The starting design is a 68-residue minibinder against MutT, a NUDIX-family 8-oxo-dGTP pyrophosphatase from Pseudochelatococcus. All structures and binding effects here are predicted by computer, not measured in a laboratory.

Target: MEKKKSGYRRQFGALPLRMDDDGRMQVMMITSRETRRWIVPKGWPIKGLSGSQTAAREAREEAGVIGVTGKNPVGAYLYDKRLKDGGSTRCYVELYPLWVMDSAPEWLEASQREIEWLPVDRAAERAGDASLGHLLRAVSDRGLPRSSHKLYRKAQKARR

Starting design: DDREEFIENLRIAIEHILEDGHGIDDELLLPFANVFKRAFNVPLSPDEIKRIAKKLLAEVREEAARRQ

Predicted complex (target, then binder):
Amino acid sequence: MEKKKSGYRRQFGALPLRMDDDGRMQVMMITSRETRRWIVPKGWPIKGLSGSQTAAREAREEAGVIGVTGKNPVGAYLYDKRLKDGGSTRCYVELYPLWVMDSAPEWLEASQREIEWLPVDRAAERAGDASLGHLLRAVSDRGLPRSSHKLYRKAQKARR
Amino acid sequence: DDREEFIENLRIAIEHILEDGHGIDDELLLPFANVFKRAFNVPLSPDEIKRIAKKLLAEVREEAARRQ
């Protein structure tokens, strides 16, 4: 009898962040390619890369952003991924903070996706997956974990 | 402080998973709890994480049942 692996598959994603002039946190949202839902950059584990490194690479490829990425996640969320055969699989996304330092003028998926910076509370309302919206709402209400806030200070130093 | 943040954030995540109509079993619950353990950097063993997560799930289910 074939032994079933976890009923959930793991992905890694980036929460691309910046502070606006008023000190409010903003998150970059992108559209999914097929359904045009507002999500964050994410993808499957990449051989030889950590979850944090995978998240950073996905952010670069999908949203054209580069920055300082945390080694610890901020949380996780669920969504159902549509498969090519018409079925679906449930994914959970470990979400890593990425304080954006730069934007590439061109990137791999620029013509396939829209991008938008939103205050975190507005991003929570815009999110195409309920679970992502809840995670963003929690960040809006409670802030980031302390390790992620320390990352912001590190990103500020790196700008020099 | 970190432990309190871990518990509260994990409870909220569990509440929303259930509100969204997802089933939640050990194959989901434990990976989720471990993500929050790392996020809040709490020095809890795997057995402690499992115990806390299952207690929170039971509490959230009881609370939901009372509220209807």

The binder's second helix lies across the target's strands, with its Leu28, Phe32 and Val35 covering a patch that includes target Tyr8, Ala76, Leu78 and Tyr92. Its first helix meets target His134 and forms salt bridges with target Arg142 and Arg146.

## Positions 16 and 39

What does H16N+A39F do to the starting design? Predicted affinity decreases sharply. Binder His16 rests on target His134 and binder Ala39 on target Val74, but the variant cannot be placed reliably. A phenyl ring may be too large for the alanine's space, though neither change is tested alone.

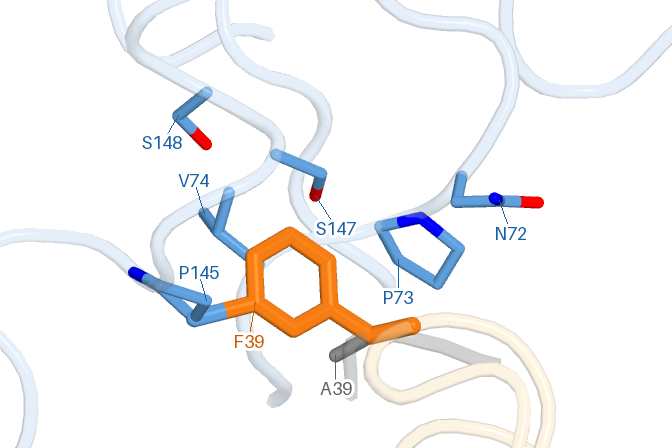
A39F near target Pro73, Val74 and Pro145, with the old side chain gray, the new one orange and target residues blue. The close-ups each come from a single predicted structure, whose polar contacts are dashed; a bond that most other predictions lack is treated as absent in the text.

## Positions 20, 23 and 32

How does D20Y+G23P+F32L compare? It is a much poorer predicted binder. Binder Tyr20 keeps the hydrogen bond to target His134, and binder Pro23 adds contact with target Arg90. However, binder Leu32 reaches only Tyr92, whereas phenylalanine also covers target Ala76, Tyr77 and Leu78. That lost coverage is a plausible cause.

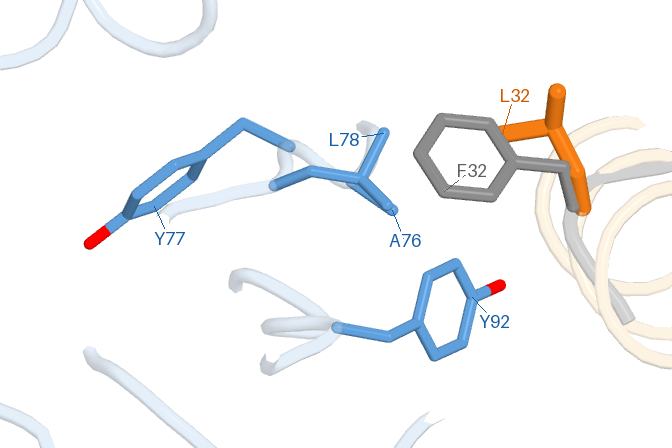
F32L beside target Ala76, Tyr77, Leu78 and Tyr92.

## Positions 16 and 27

What follows from H16R+E27D? Predicted affinity is essentially unchanged. Binder Arg16 leans on target His134 as histidine does. The shorter Asp27 gives up the binder's hydrogen bond to the backbone of target Gly7, which suggests that this bond is dispensable.

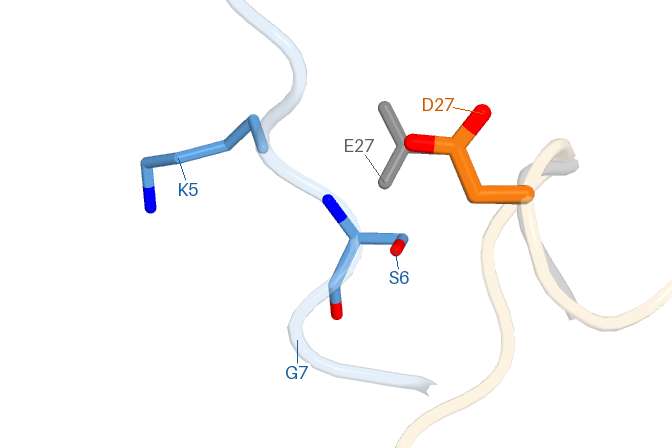
E27D near target Lys5, Ser6 and Gly7.

## Positions 28 and 32

Where does L28V+F32V land? It scores below the starting design, still the running best. Binder Val28 retains leucine's contacts with target Tyr8 and Leu78, but binder Val32 only grazes Leu78. Valine seems too short to cover the strands as the ring does.

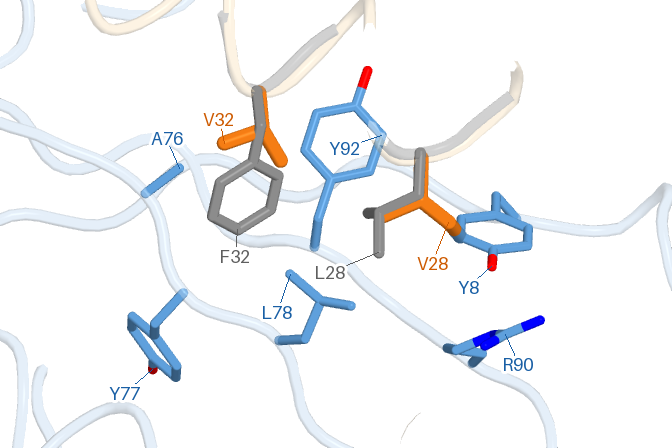
L28V+F32V among target Tyr8, Ala76, Leu78 and Tyr92.

## Positions 16 and 32

What about H16G+F32Y? Predicted affinity increases, and this variant becomes the running best. Binder Tyr32 keeps a ring over the strands and adds hydrogen bonds to the backbone of target Tyr77 and Leu78, a likely benefit of its hydroxyl.

Binder Gly16 hardly reaches target His134, which now packs against binder Ile12 and hydrogen bonds to binder Glu19 instead of Asp20. Either change could contribute.

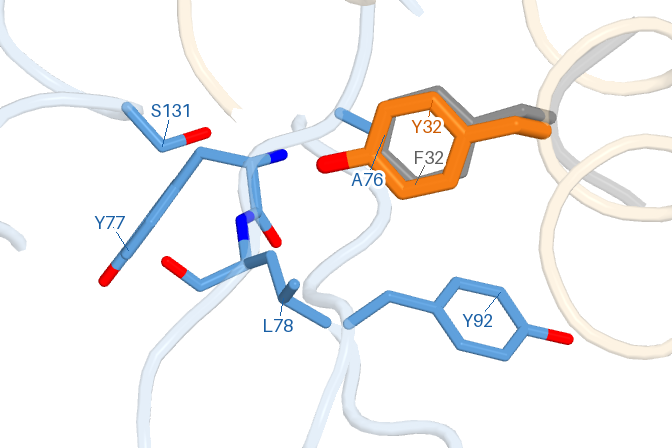
F32Y with target Ala76, Tyr77, Leu78 and Tyr92.

## Positions 27 and 40

How does E27Y+F40Y fare? Predicted affinity is far lower than for the running best. Binder position 27 loses its negative charge and shifts from target Tyr8 to Ser6, while binder Tyr40 sits on target Pro145 just as phenylalanine does. The acid may suit the target's lysine-rich N-terminus, but these contacts do not explain so large a drop.

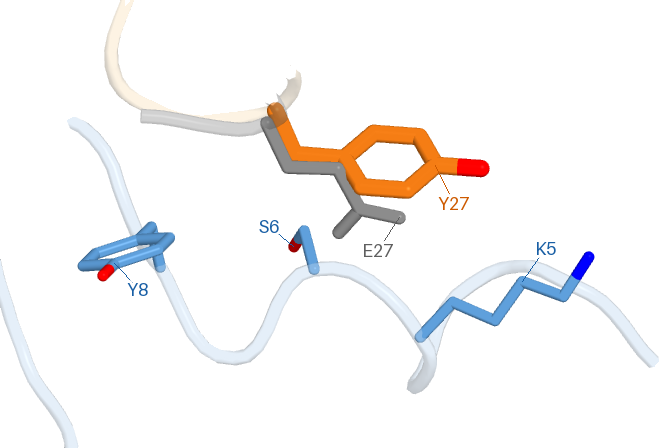
E27Y near target Lys5, Ser6 and Tyr8.

## Positions 2, 27 and 32

What is the effect of D2E+E27R+Y32N? The variant scores far below the running best. Binder position 2 brushes target Arg146 with either acid, and binder Arg27 stays on target Tyr8 with its charge reversed. Binder Asn32 loses tyrosine's backbone hydrogen bonds and most of its packing, so a small polar group appears to be no substitute for the ring.

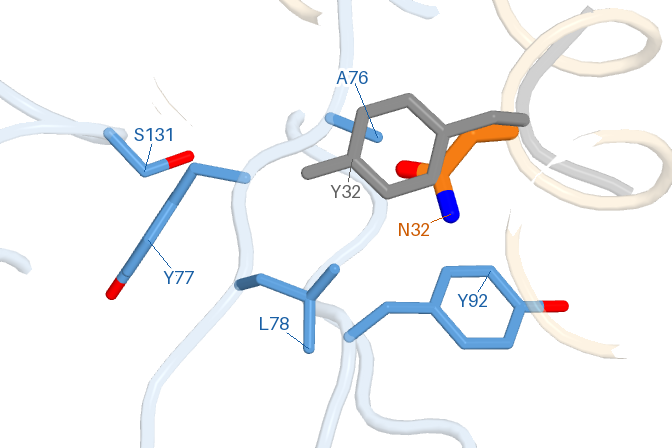
Y32N beside target Ala76, Tyr77, Leu78 and Tyr92.

## Positions 12, 31 and 40

Does I12L+P31A+F40Y help or hurt? It is a better predicted binder, and all three changes carry forward. Binder Ala31 and Tyr40 keep their predecessors' contacts with target Tyr92 and Pro145, respectively. Binder Leu12 touches the target less than isoleucine, and binder Asp20 regains its bond to target His134 as Glu19 lets go.

The contacts offer no clear explanation, although alanine generally suits a helix better than proline. Tyr40 is evidently tolerated, which casts suspicion on E27Y for the earlier drop.

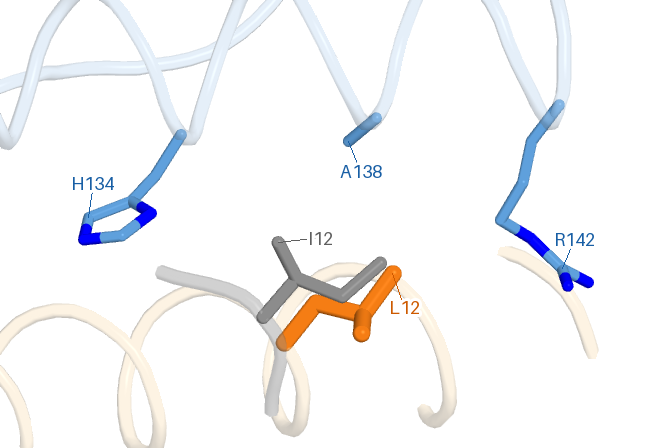
I12L near target His134, Ala138 and Arg142.

## Positions 2, 15, 17 and 36

What happens with D2E+E15R+I17L+F36Y? Predicted affinity is higher, making this the new running best. Binder Tyr36 stays on target Gly75 and adds a hydrogen bond to the backbone of Ala76. Binder Leu17 reaches target Leu78, which isoleucine had ceased to touch steadily.

Binder Glu2 adds packing to the salt bridge with target Arg146, while binder position 15 has no lasting contact before or after. The gain may be shared, but again a tyrosine finds a backbone partner along this strand.

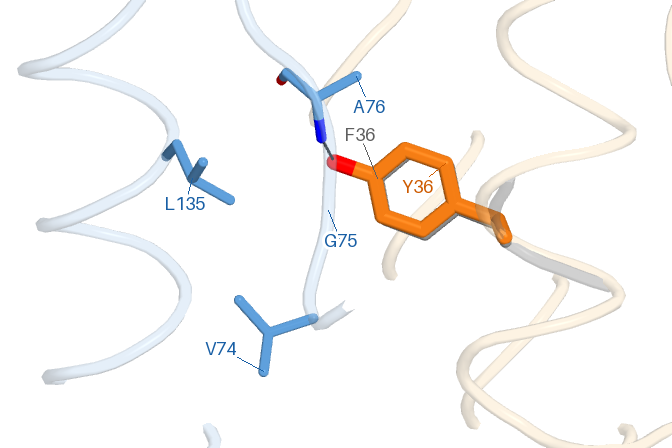
F36Y with target Val74, Gly75, Ala76 and Leu135.

## Positions 2, 5, 23 and 28

How does E2S+E5Y+G23A+L28S turn out? Predicted affinity decreases greatly. Without its acids at 2 and 5, the binder loses the salt bridges to target Arg146 and Arg142. Binder Ser28 keeps target Tyr8 but abandons Leu78 and Tyr92, while binder Ala23 preserves the backbone bond to target Arg90. Lost charge pairing and lost hydrophobic cover could both matter.

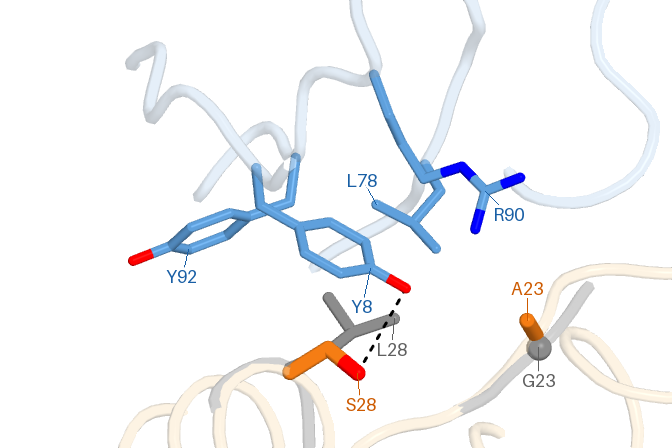
L28S+G23A near target Tyr8, Leu78, Arg90 and Tyr92.

## Positions 28 and 35

What comes of L28F+V35E? The variant is a far poorer predicted binder, with no dependable pose. In the running best, binder Leu28 lies on target Tyr8, Leu78 and Tyr92, and binder Val35 nestles against target Pro73, Gly75, Ala76 and Glu94. Glutamate there would probably bury a negative charge next to another.

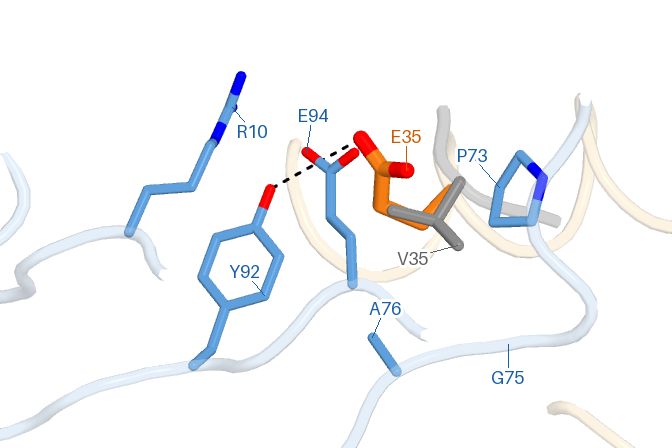
V35E among target Pro73, Gly75, Ala76 and Glu94.

## Positions 1, 28, 32 and 40

And D1H+L28F+Y32F+Y40N? Predicted affinity is lower. Binder Phe32 loses the hydrogen bond to target Leu78 and the packing on Tyr77. Binder Asn40 leaves target Pro145, and binder His1 loses a faint contact with target Arg146.

Binder Phe28 keeps leucine's partners, so it can be accommodated. That points to V35E as the likelier reason the previous variant has no settled pose.

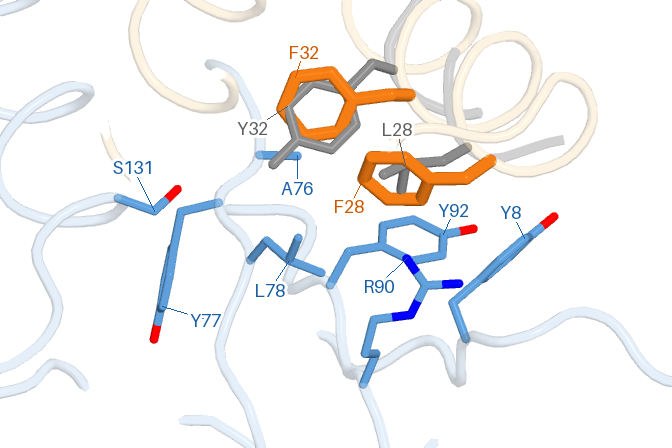
L28F+Y32F with target Tyr8, Ala76, Tyr77, Leu78 and Tyr92.

## Positions 16, 28, 31 and 35

Where does G16L+L28F+A31L+V35R stand? It scores far below the running best, and its placement is too uncertain to read contacts from. Every change enlarges a binder residue, including Ala31 against target Tyr92 and Val35 against the strands. Crowding is plausible, and position 35 may dislike long, charged side chains of either sign.

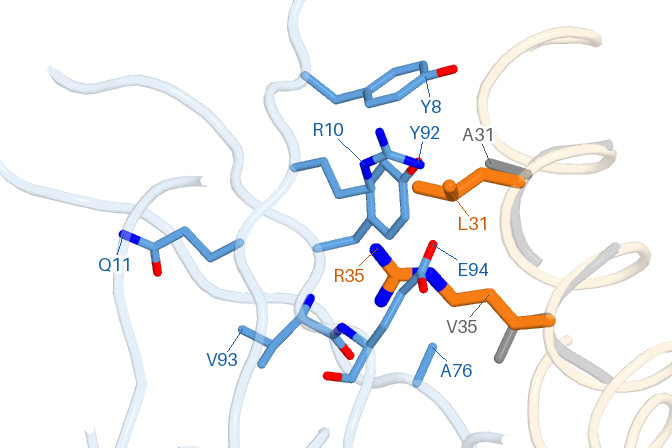
V35R+A31L, laid onto the earlier design's pose, near target Arg10, Ala76, Tyr92 and Glu94.

## Positions 17, 19 and 22

What does L17Y+E19S+H22Y bring? Predicted affinity decreases. Both new binder tyrosines keep contact with target Leu78, and Tyr22 also reaches target Arg90. Binder position 19 only skims target His134 either way. Binder Glu27 loses its hydrogen bond to target Ser6, but the contacts give no convincing cause.

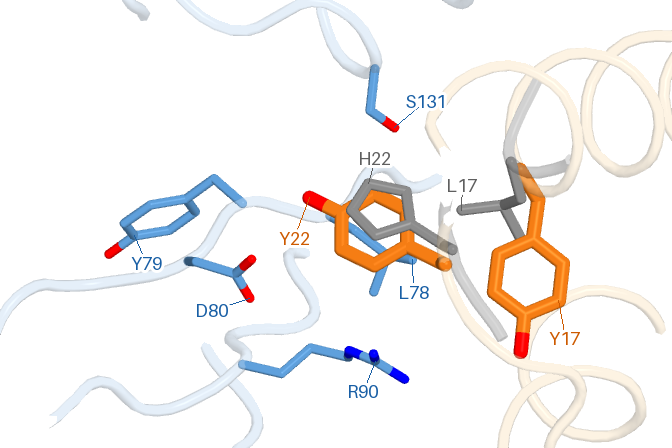
H22Y+L17Y around target Leu78, Arg90 and Ser131.

## Positions 5 and 12

How does E5A+L12M compare? It scores about level with the running best, which stays in place. Binder Ala5 forfeits the salt bridge to target Arg142, while flexible binder Met12 packs more closely than leucine on target Ala138 and Arg142. Either the effects cancel or neither matters much.

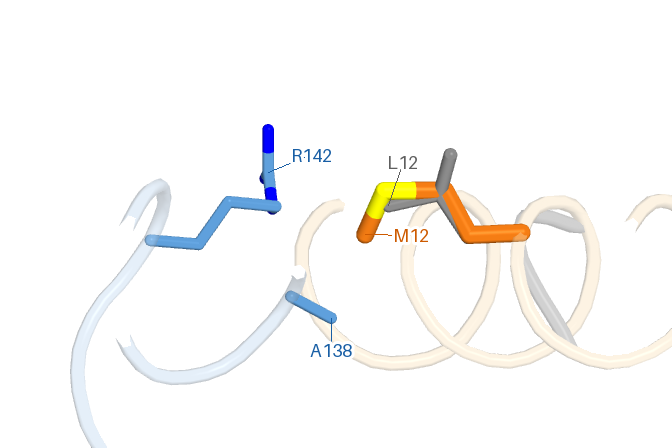
L12M beside target Ala138 and Arg142.

## Positions 16, 17 and 23

What results from G16P+L17F+G23E? This is a poorer predicted binder. Binder Pro16 gains packing on target His134 and binder Phe17 on target Ser131, but binder Glu23 loses glycine's backbone bond to target Arg90. The binder's Asp20 and His22 also release target His134 and Leu78. Proline within the helix, or a loop without its glycine, may distort this region.

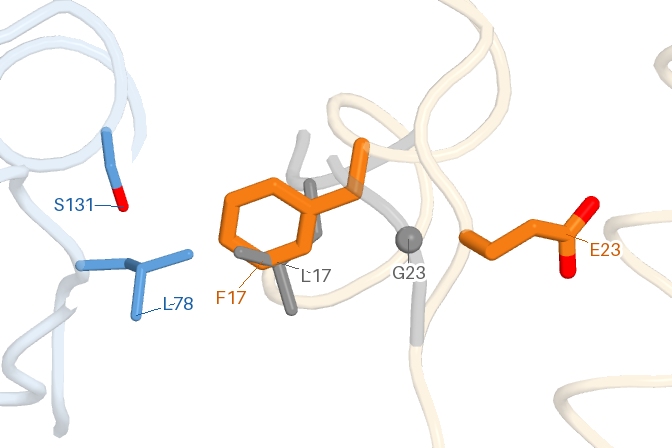
L17F+G23E, with target Leu78 and Ser131.

## What the predictions favor

The best design combines H16G+F32Y, I12L+P31A+F40Y and D2E+E15R+I17L+F36Y. It is a far better predicted binder than the start, and its interface is modelled with confidence.

Final design: DEREEFIENLRLAIRGLLEDGHGIDDELLLAYANVYKRAYNVPLSPDEIKRIAKKLLAEVREEAARRQ

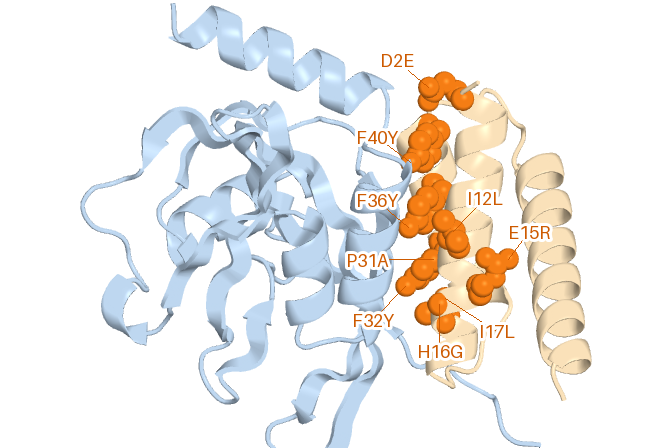
The final complex, with the target pale blue, the binder pale orange and side chains that differ from the start as orange spheres.

The predictions favor a helix laid closely over the target's strands. Tyrosines at binder positions 32 and 36 combine packing with hydrogen bonds to the backbone of target Leu78 and Ala76. Around them, the binder does best with leucine at 17 and 28, compact Val35, alanine at 31 and 39, and a ring at 40 against target Pro145.

At the edges, the favored design pairs binder Glu2 with target Arg146, binder Asp20 with target His134 and binder Arg38 with target Glu94. It also keeps glycines at binder positions 16 and 23 and an acid at 27, while the salt bridge from Glu5 appears replaceable.

The predictions argue against a smaller, nonaromatic residue at binder position 32, charge at 35, bulk at 39, and tyrosine or arginine at 27. Because every variant combines changes, these preferences for single positions remain inferences.